# Interface mutations in a minibinder against a DUF11 domain-containing protein

The target is a DUF11 domain-containing protein from Actinomycetes.

Target sequence: MRSQRFRRLGLSATLALAAGLTCMAQPASAAPAAPMTVTVDKATAKPGDTVTVTLTFTNDQTTNTQFVYQSIQPTWNTSQDPALKYAFKSCTGDTVQCDVANQSGTLRYHVPVLPGATRTAKLTYQIAPDSACGPSRKIELYSYLYYEYQGGQAKKDGVFQTSTDIACATPAPAAAHK

Starting binder sequence: MTEREEVIARFREFLRRATGGEVPLQEAIEIARQLVAEFEAIPEEEEVDGEFDHYKFMAIGLLANLERRARQ

Predicted structure:
């Protein structure tokens, strides 16, 4: 018989009893960021461009996090546009595992992650030179986070910080002034 | 081929079909639910299997993504 140590402990015991108390007495550092951020370095890109996706995990619990997985994938809308051609090319960061597969990436962060500490990873994707572009063409990303800490487990999902519009290449660089 | 390898292969083929526009949303949700159930039914091992966990959590995240989309 085998189980992941923290999985059985986590479902019920460490409920957000403290999380509802945002009133006057909270510690200055207790206003936690969301445990996950997802950002991109370009709001607009062109076929042939590389876009960097930066992921963070911040341990928002009061105990060490011992297991942290995060993934990145296209939203359904993005995945349903087969004329958008792009591929993830690299995955690096504060990770013990950081892998890419064509249109997705997954990783495990280095652990333990102390309370309030942040881990960062960067992925890149490249838009194919023959990708579709123009109005309504964008790459939107969805991320799923799962982590285990002493006394519980948690997840965060559906966070999408930005999308990247895919503009057609033009001789005039007017689009670059954004 | 192991049970883990089999469910991973089925998930990868589903992902290829869904990304190719071959699958309507409600069918994709049903398939993703079945795949998540299959991933979750496979017993955990004492050692972390990073490849299996990669696809398991990707499938769980995909299902959440699809269900959110269906509510819009």
């Amino acid at each position: 018989m085998r189980s992941q140590r923290f999985r059985r402990l986590g479902l019920s015991a460490t409920l957000a009893l403290a999380a509802g108390l945002t009133c006057m007495a909270q510690p200055a550092s207790a206003a936690p960021a969301a445990p996950m951020t997802v950002t991109v370095d370009k709001a607009t890109a062109k076929p042939g461009d590389t876009v960097t996706v930066t992921l963070t995990f911040t341990n928002d619990q009061t105990t060490n996090t011992q297991f942290v997985y995060q993934s990145i994938q296209p939203t359904w809308n993005t995945s349903q546009d087969p004329a958008l051609k792009y591929a993830f090319k690299s995955c690096t960061g504060d990770t013990v595992q950081c892998d890419v597969a064509n249109q997705s990436g997954t990783l495990r962060y280095h652990v333990p992650v102390l309370p309030g500490a942040t881990r960062t990873a960067k992925l890149t994707y490249q838009i194919a030179p023959d990708s579709a572009c123009g109005p309504s063409r964008k790459i939107e990303l969805y991320s799923y986070l799962y982590y285990e800490y002493q006394g519980g487990q948690a997840k965060k999902d559906g966070v999408f910080q930005t999308s990247t519009d895919i503009a057609c290449a033009t001789p005039a660089p007017a689009a670059a002034h954004k | 081929m192991t049970e883990r390898e089999e469910v991973i292969a089925r998930f990868r083929e589903f992902l290829r079909r869904a990304t190719g526009g071959e699958v309507p949303l409600q069918e994709a949700i049903e398939i993703a639910r079945q795949l998540v159930a299959e991933f979750e039914a496979i017993p955990e091992e004492e050692e972390v299997d990073g490849e299996f966990d990669h696809y398991k959590f990707m499938a769980i995240g995909l299902l959440a993504n699809l269900e959110r989309r269906a509510r819009q």

All structures and changes in binding described here are computed predictions, not laboratory measurements.

## 1. F57Y

In the starting design, which is the first reference, Phe57 of binder helix 3 rests against the target's Phe67, Tyr69 and Tyr146. F57Y is judged inconsequential for predicted binding, and the reference stands. Tyrosine keeps the same partners, suggesting that this aromatic patch accepts either ring and gains little from a hydroxyl.

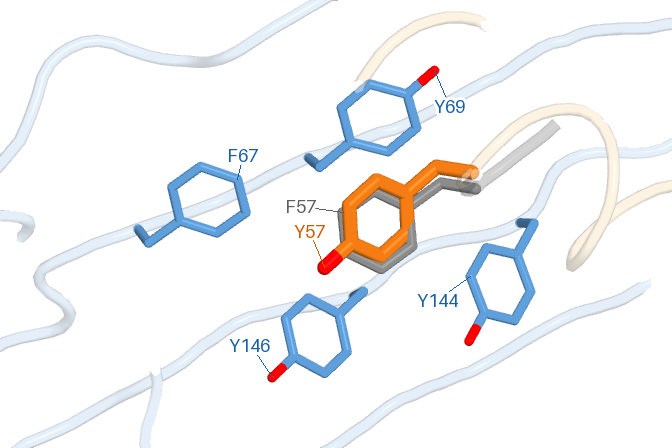
F57Y, with the old side chain in gray, the new one in orange, and target residues Phe67, Tyr69, Tyr144 and Tyr146 in blue. These views use one predicted model apiece and draw its polar contacts as dashes; the discussion ignores those that don't recur across predictions.

## 2. L25I+G61I

Leu25 in binder helix 2 lies against the target's Trp76, while Gly61 in helix 3 grazes the target's Gln73, Tyr142 and Tyr144. The prediction for L25I+G61I amounts to a large setback, and the pair is dropped. The variant cannot be placed reliably on the target. Isoleucine may overfill the space beside glycine, or its branching may fit Trp76 poorly.

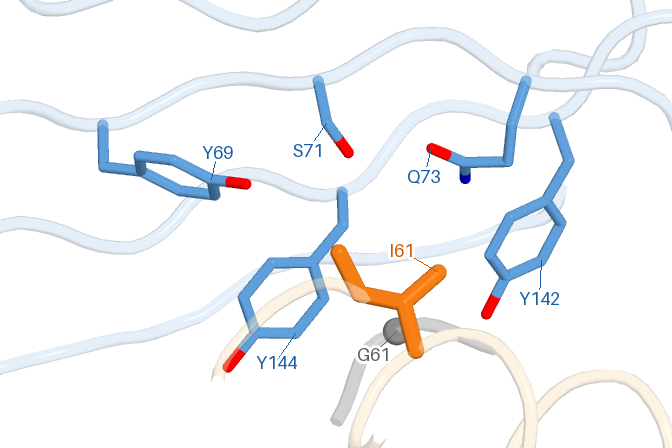
G61I, with target residues Tyr69, Ser71, Gln73, Tyr142 and Tyr144.

## 3. A28L+L62Q

The binder's Ala28, in helix 2, contacts target Trp76, and its Leu62, in helix 3, just reaches target Gln73. With A28L+L62Q the modelled grip loosens sharply, so the reference is unchanged. No dependable bound arrangement emerges. Leucine may crowd the tryptophan where a methyl group fits, although the glutamine could also contribute.

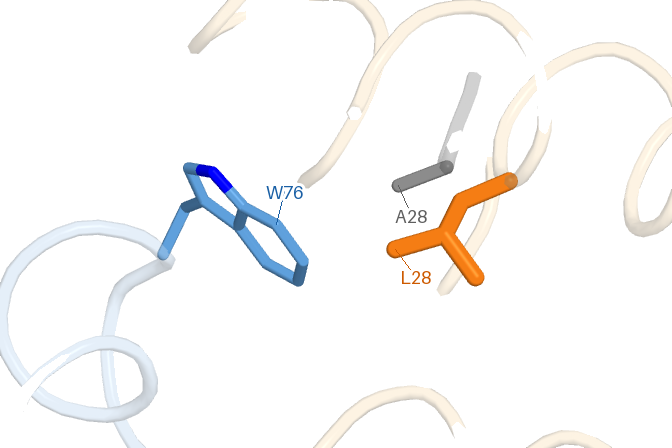
A28L, with target residue Trp76.

## 4. F57D+R68M

Binder Phe57 sits on the target's Phe67, Tyr69 and Tyr146; farther along helix 3, Arg68 skims the target's Tyr142, Asp157 and Gly158. Carrying F57D+R68M, the binder is expected to bind far less readily, and neither mutation is kept. Its position on the target becomes uncertain. A carboxylate is costly to bury among aromatic rings, making Asp57 the likelier cause, though it is not tested alone.

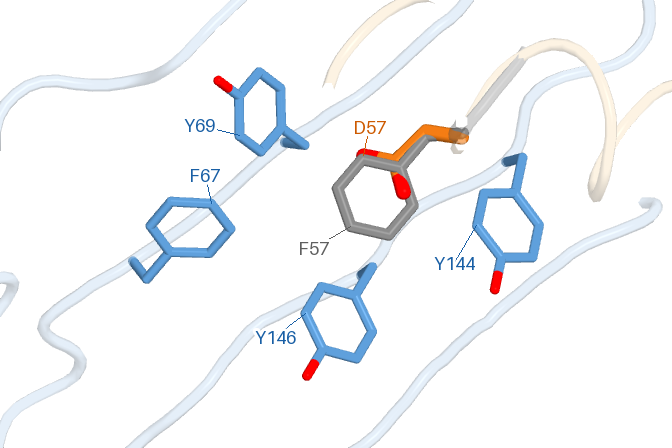
F57D laid onto the reference pose, with target residues Phe67, Tyr69, Tyr144 and Tyr146.

## 5. G50Y+L62N

Gly50 and Leu62, both in binder helix 3, make only glancing contact with the target's Gln97 and Gln73, respectively. G50Y+L62N is predicted to be strongly affinity-enhancing, and the variant becomes the reference.

Tyr50 now lies against target Arg108 and Asn62 hydrogen-bonds to target Gln73, while binder Glu44 no longer packs against target Gln4. An aromatic ring is a good partner for arginine's flat, charged group, and replacing glycine may also steady the helix. The gain cannot be assigned to either mutation alone.

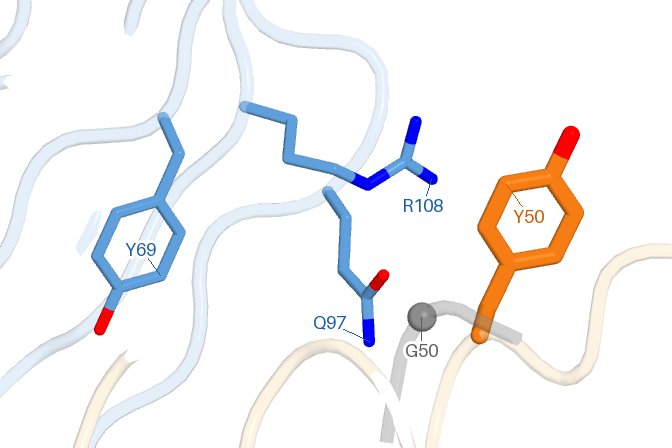
G50Y, with target residues Tyr69, Gln97 and Arg108.

## 6. H54K

His54 in binder helix 3 both presses against target Thr106 and hydrogen-bonds to it. The computed verdict on H54K is severely detrimental, and the histidine stays. The variant has no well-defined placement on the target. Flexible lysine probably cannot reproduce the ring's packing and hydrogen-bond geometry, and its charge may be unwelcome near target Arg108.

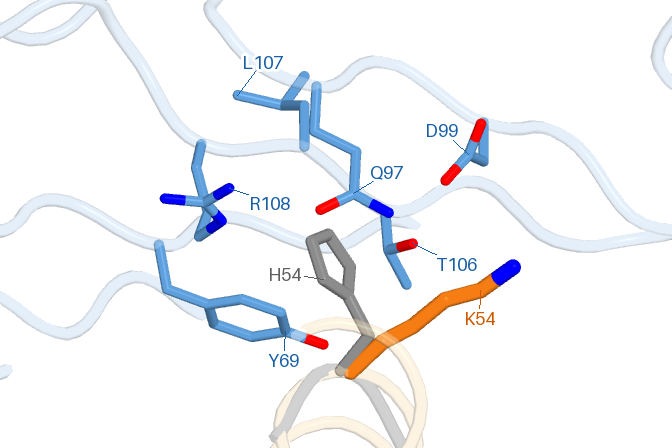
H54K laid onto the reference pose, with target residues Tyr69, Gln97, Asp99, Thr106, Leu107 and Arg108.

## 7. M58F+N65F

In helix 3, binder Met58 touches target Thr106 and has a backbone hydrogen bond with target Tyr69. Binder Asn65 contacts the target's Gln73 and Tyr142, hydrogen-bonding to Gln73 and the Pro74 backbone. In sum, M58F+N65F is a major predicted setback and is discarded. No trustworthy complex is obtained. Phenylalanine cannot make asparagine's side-chain hydrogen bonds, and either new ring may be too bulky for its site.

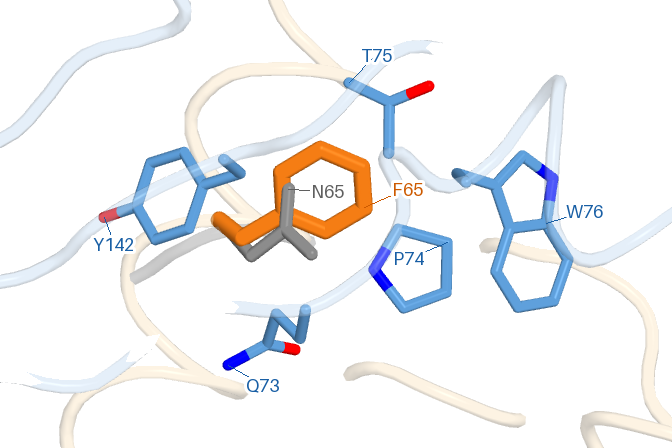
N65F laid onto the reference pose, with target residues Gln73, Pro74, Thr75, Trp76 and Tyr142.

## 8. N65H+R69T

Binder Asn65 engages the target's Gln73, Pro74 and Tyr142. One helical turn later, binder Arg69 leans on target Trp76 and hydrogen-bonds to target Asn77. The predicted grip of the N65H+R69T variant tightens, making it the new reference.

His65 meets the target's Thr75 and Tyr142 and hydrogen-bonds to the Trp76 backbone. Thr69 keeps the tryptophan contact without the bond to Asn77. Target Gln73 gains packing from binder Met58 but loses its bond to Asn62, and the binder's Ala64 and Arg68 ease away from target Tyr144 and Tyr142. Histidine may suit this site by combining a ring with hydrogen bonding, but its effect is not separated from threonine's.

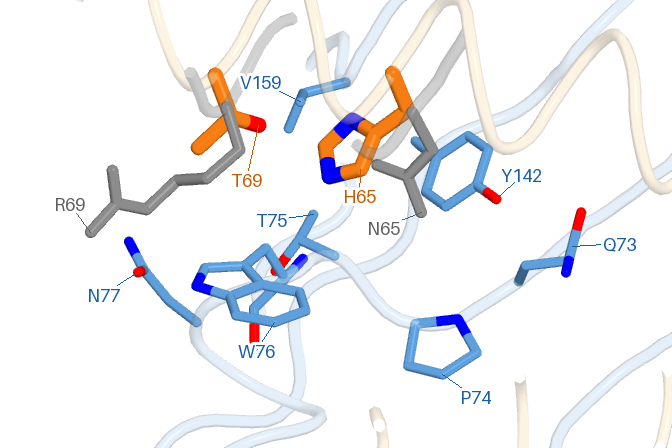
N65H+R69T, with target residues Gln73, Pro74, Thr75, Trp76, Asn77, Tyr142 and Val159.

## 9. M58L+T69F

Binder Met58 contacts target Gln73 and retains its backbone hydrogen bond with target Tyr69, while binder Thr69 touches target Trp76. M58L+T69F is assessed as inconsequential for modelled binding and is not carried forward. The binder shifts: Leu58 meets the target's Gln73 and Thr106, Phe69 meets its Trp76 and Asn77, and Ala64 regains its Tyr144. These additions may merely offset the lost hydrogen bond.

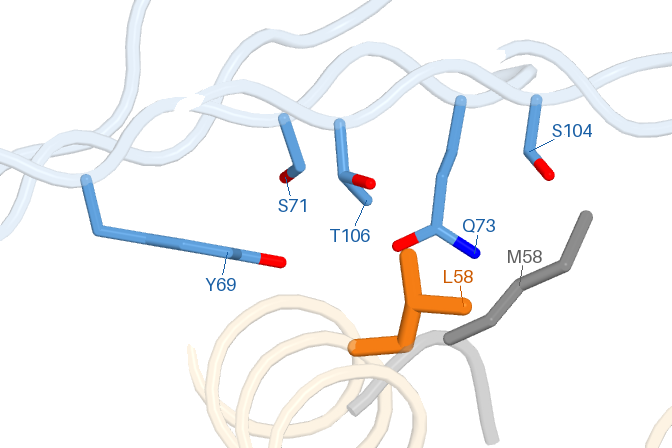
M58L, with target residues Tyr69, Ser71, Gln73, Ser104 and Thr106.

## 10. V23E+Y50Q

Val23, in a binder loop, brushes the target's Trp76 and Gln80, and binder Tyr50 rests on target Arg108. With V23E+Y50Q the binder is predicted to bind less readily, so the reference holds. Glu23 remains peripheral, while Gln50 keeps the Arg108 contact and adds a hydrogen bond to it. The contacts do not explain the decline, which could stem from either mutation.

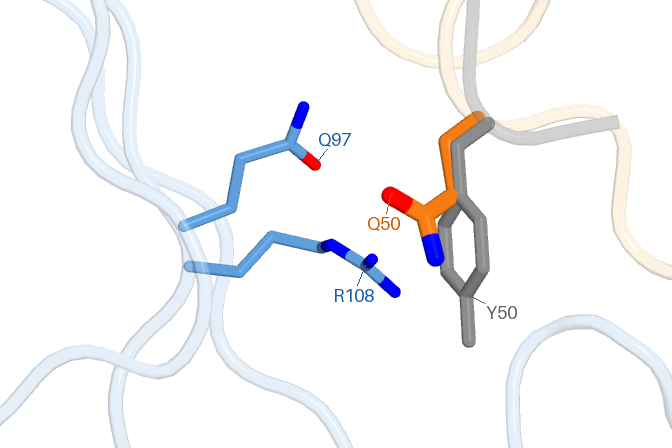
Y50Q, with target residues Gln97 and Arg108.

## 11. R68H

Arg68, near the end of binder helix 3, has no consistent target partner in the reference. R68H is classed as affinity-reducing in the prediction and is not retained. Histidine does settle against target Tyr142, so the contacts alone do not account for the loss. Arginine may help indirectly, through its charge or its greater tendency to form helices.

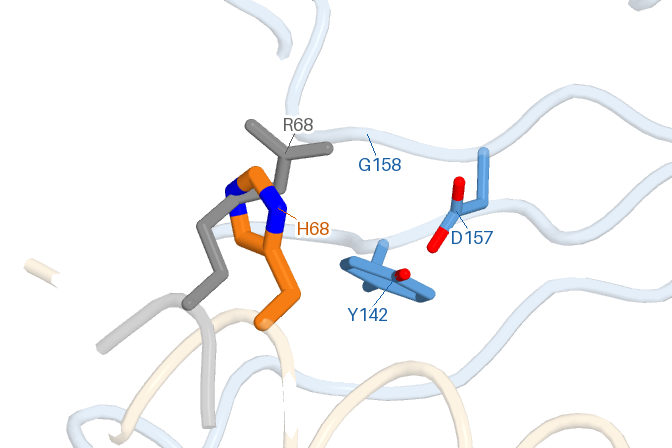
R68H, with target residues Tyr142, Asp157 and Gly158.

## 12. A18V+L66H

The binder's Ala18, in helix 1, and Leu66, in helix 3, both adjoin target Trp76; Ala18 also has a backbone hydrogen bond with target Gln80. Overall, A18V+L66H is a computed setback, leaving the reference in place. These contacts all persist, and the binder adds a backbone hydrogen bond between Met58 and target Gln73, along with packing of His65 on Trp76. The cause is not evident from the contacts, though branched valine or polar histidine may fit less well around the tryptophan.

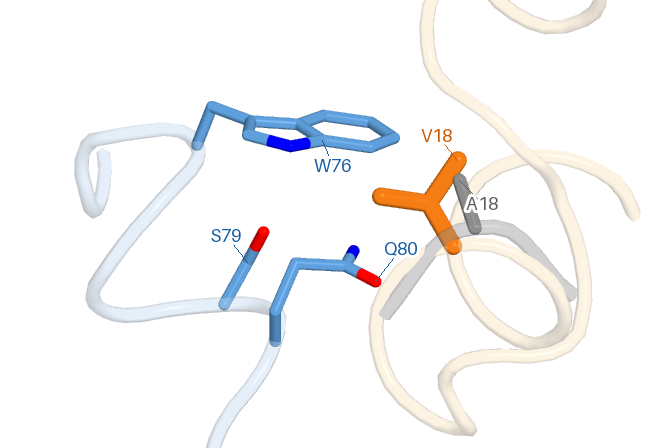
A18V, with target residues Trp76, Ser79 and Gln80.

## 13. N62F

Asn62 in binder helix 3 now only skirts the target's Gln73 and Tyr142. The modelled grip of the N62F variant tightens, and it takes over as the reference.

The binder repositions, with Phe62 and His65 both against target Trp76. Binder Thr19 reaches target Ser79, while Met58 stops packing against target Gln73. A large hydrophobic ring probably encloses the tryptophan more fully, at little cost because the asparagine no longer holds its hydrogen bond to Gln73.

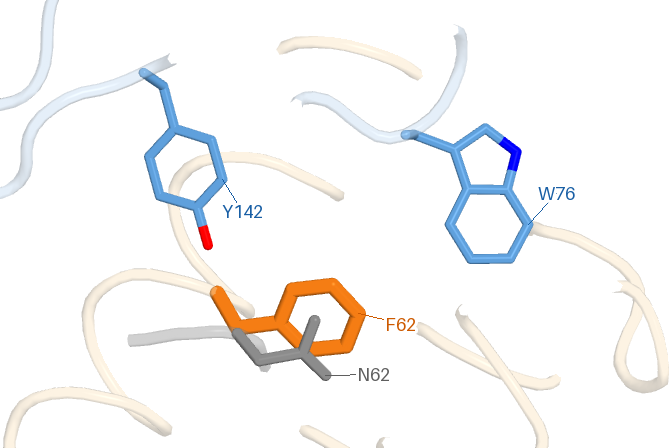
N62F, with target residues Trp76 and Tyr142.

## 14. Y50D

Binder Tyr50, early in helix 3, still lies against target Arg108. With Y50D the binder is expected to bind about as before, and tyrosine is kept. Asp50 forms a salt bridge with the same arginine, suggesting that charge pairing can substitute for ring packing here.

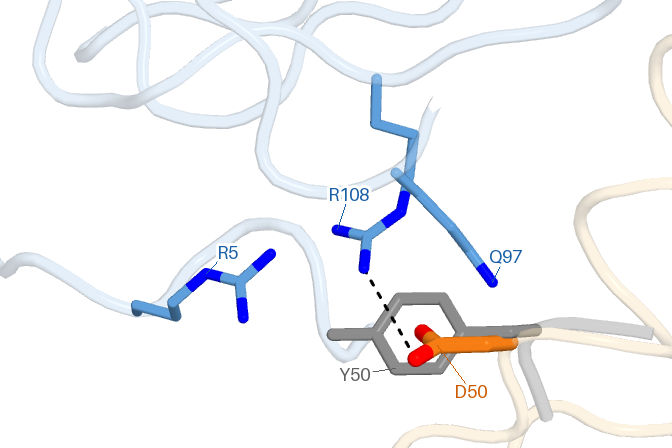
Y50D, with target residues Arg5, Gln97 and Arg108.

## 15. A18L+F57W

Binder Ala18 touches target Trp76 and shares a backbone hydrogen bond with target Gln80, while binder Phe57 spans the target's Phe67, Tyr69, Tyr144 and Tyr146. A18L+F57W is predicted to be strongly affinity-reducing and is set aside.

In the shifted complex, Leu18 keeps Trp76 but loses the hydrogen bond, and Trp57 retains only Tyr69 and Tyr146. The binder's Thr19 and Phe62 lose their packing on target Ser79 and Trp76, although Met58 regains target Gln73. Extra bulk at either mutated position plausibly pushes the binder out of its close fit.

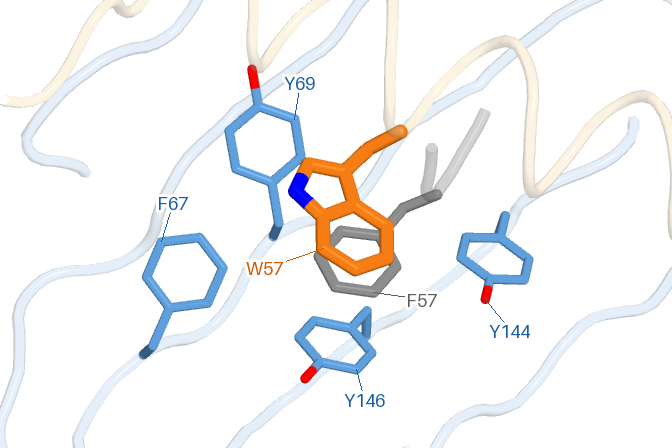
F57W, with target residues Phe67, Tyr69, Tyr144 and Tyr146.

## The highest-ranked design and the target's preferences

The trial 13 variant ranks highest, differing from the start by G50Y+L62F+N65H+R69T. Its predicted binding is far better than the start's, and its interface is modelled with confidence.

Final binder sequence: MTEREEVIARFREFLRRATGGEVPLQEAIEIARQLVAEFEAIPEEEEVDYEFDHYKFMAIGFLAHLERTARQ

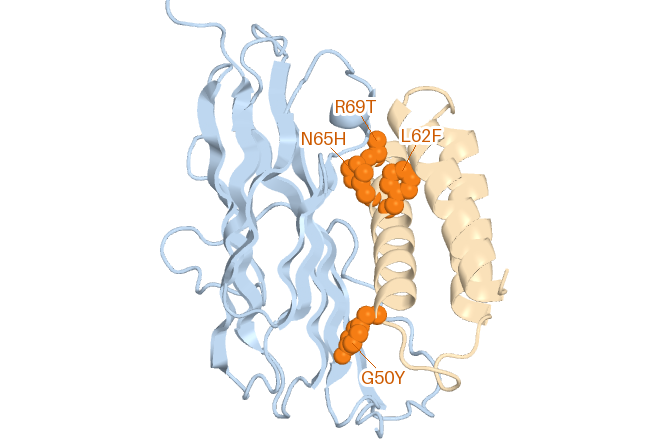
The whole final complex, with the target in pale blue, the binder in pale orange, and side chains that differ from the start as orange spheres.

The predictions favor a binder that surrounds target Trp76 from all three helices, using small side chains at 18 and 28, leucines at 25 and 66, and phenylalanine at 62. Histidine at 65, which hydrogen-bonds to the target backbone, and threonine at 69 are favored as a pair. Binder Thr19 and Val48 add contacts with target Ser79 and Arg5.

Along the target's strands, the predictions favor phenylalanine or tyrosine at binder position 57 for the aromatic patch, supported by Ile60 against target Tyr144. They also favor histidine at 54 for target Thr106, and tyrosine or aspartate at 50 for target Arg108.

They disfavor lysine at binder position 54 and histidine at 68. Paired mutations argue, less conclusively, against added bulk at 18, 28 and 61, aspartate or tryptophan at 57, phenylalanine at 58 or 65, and histidine at 66.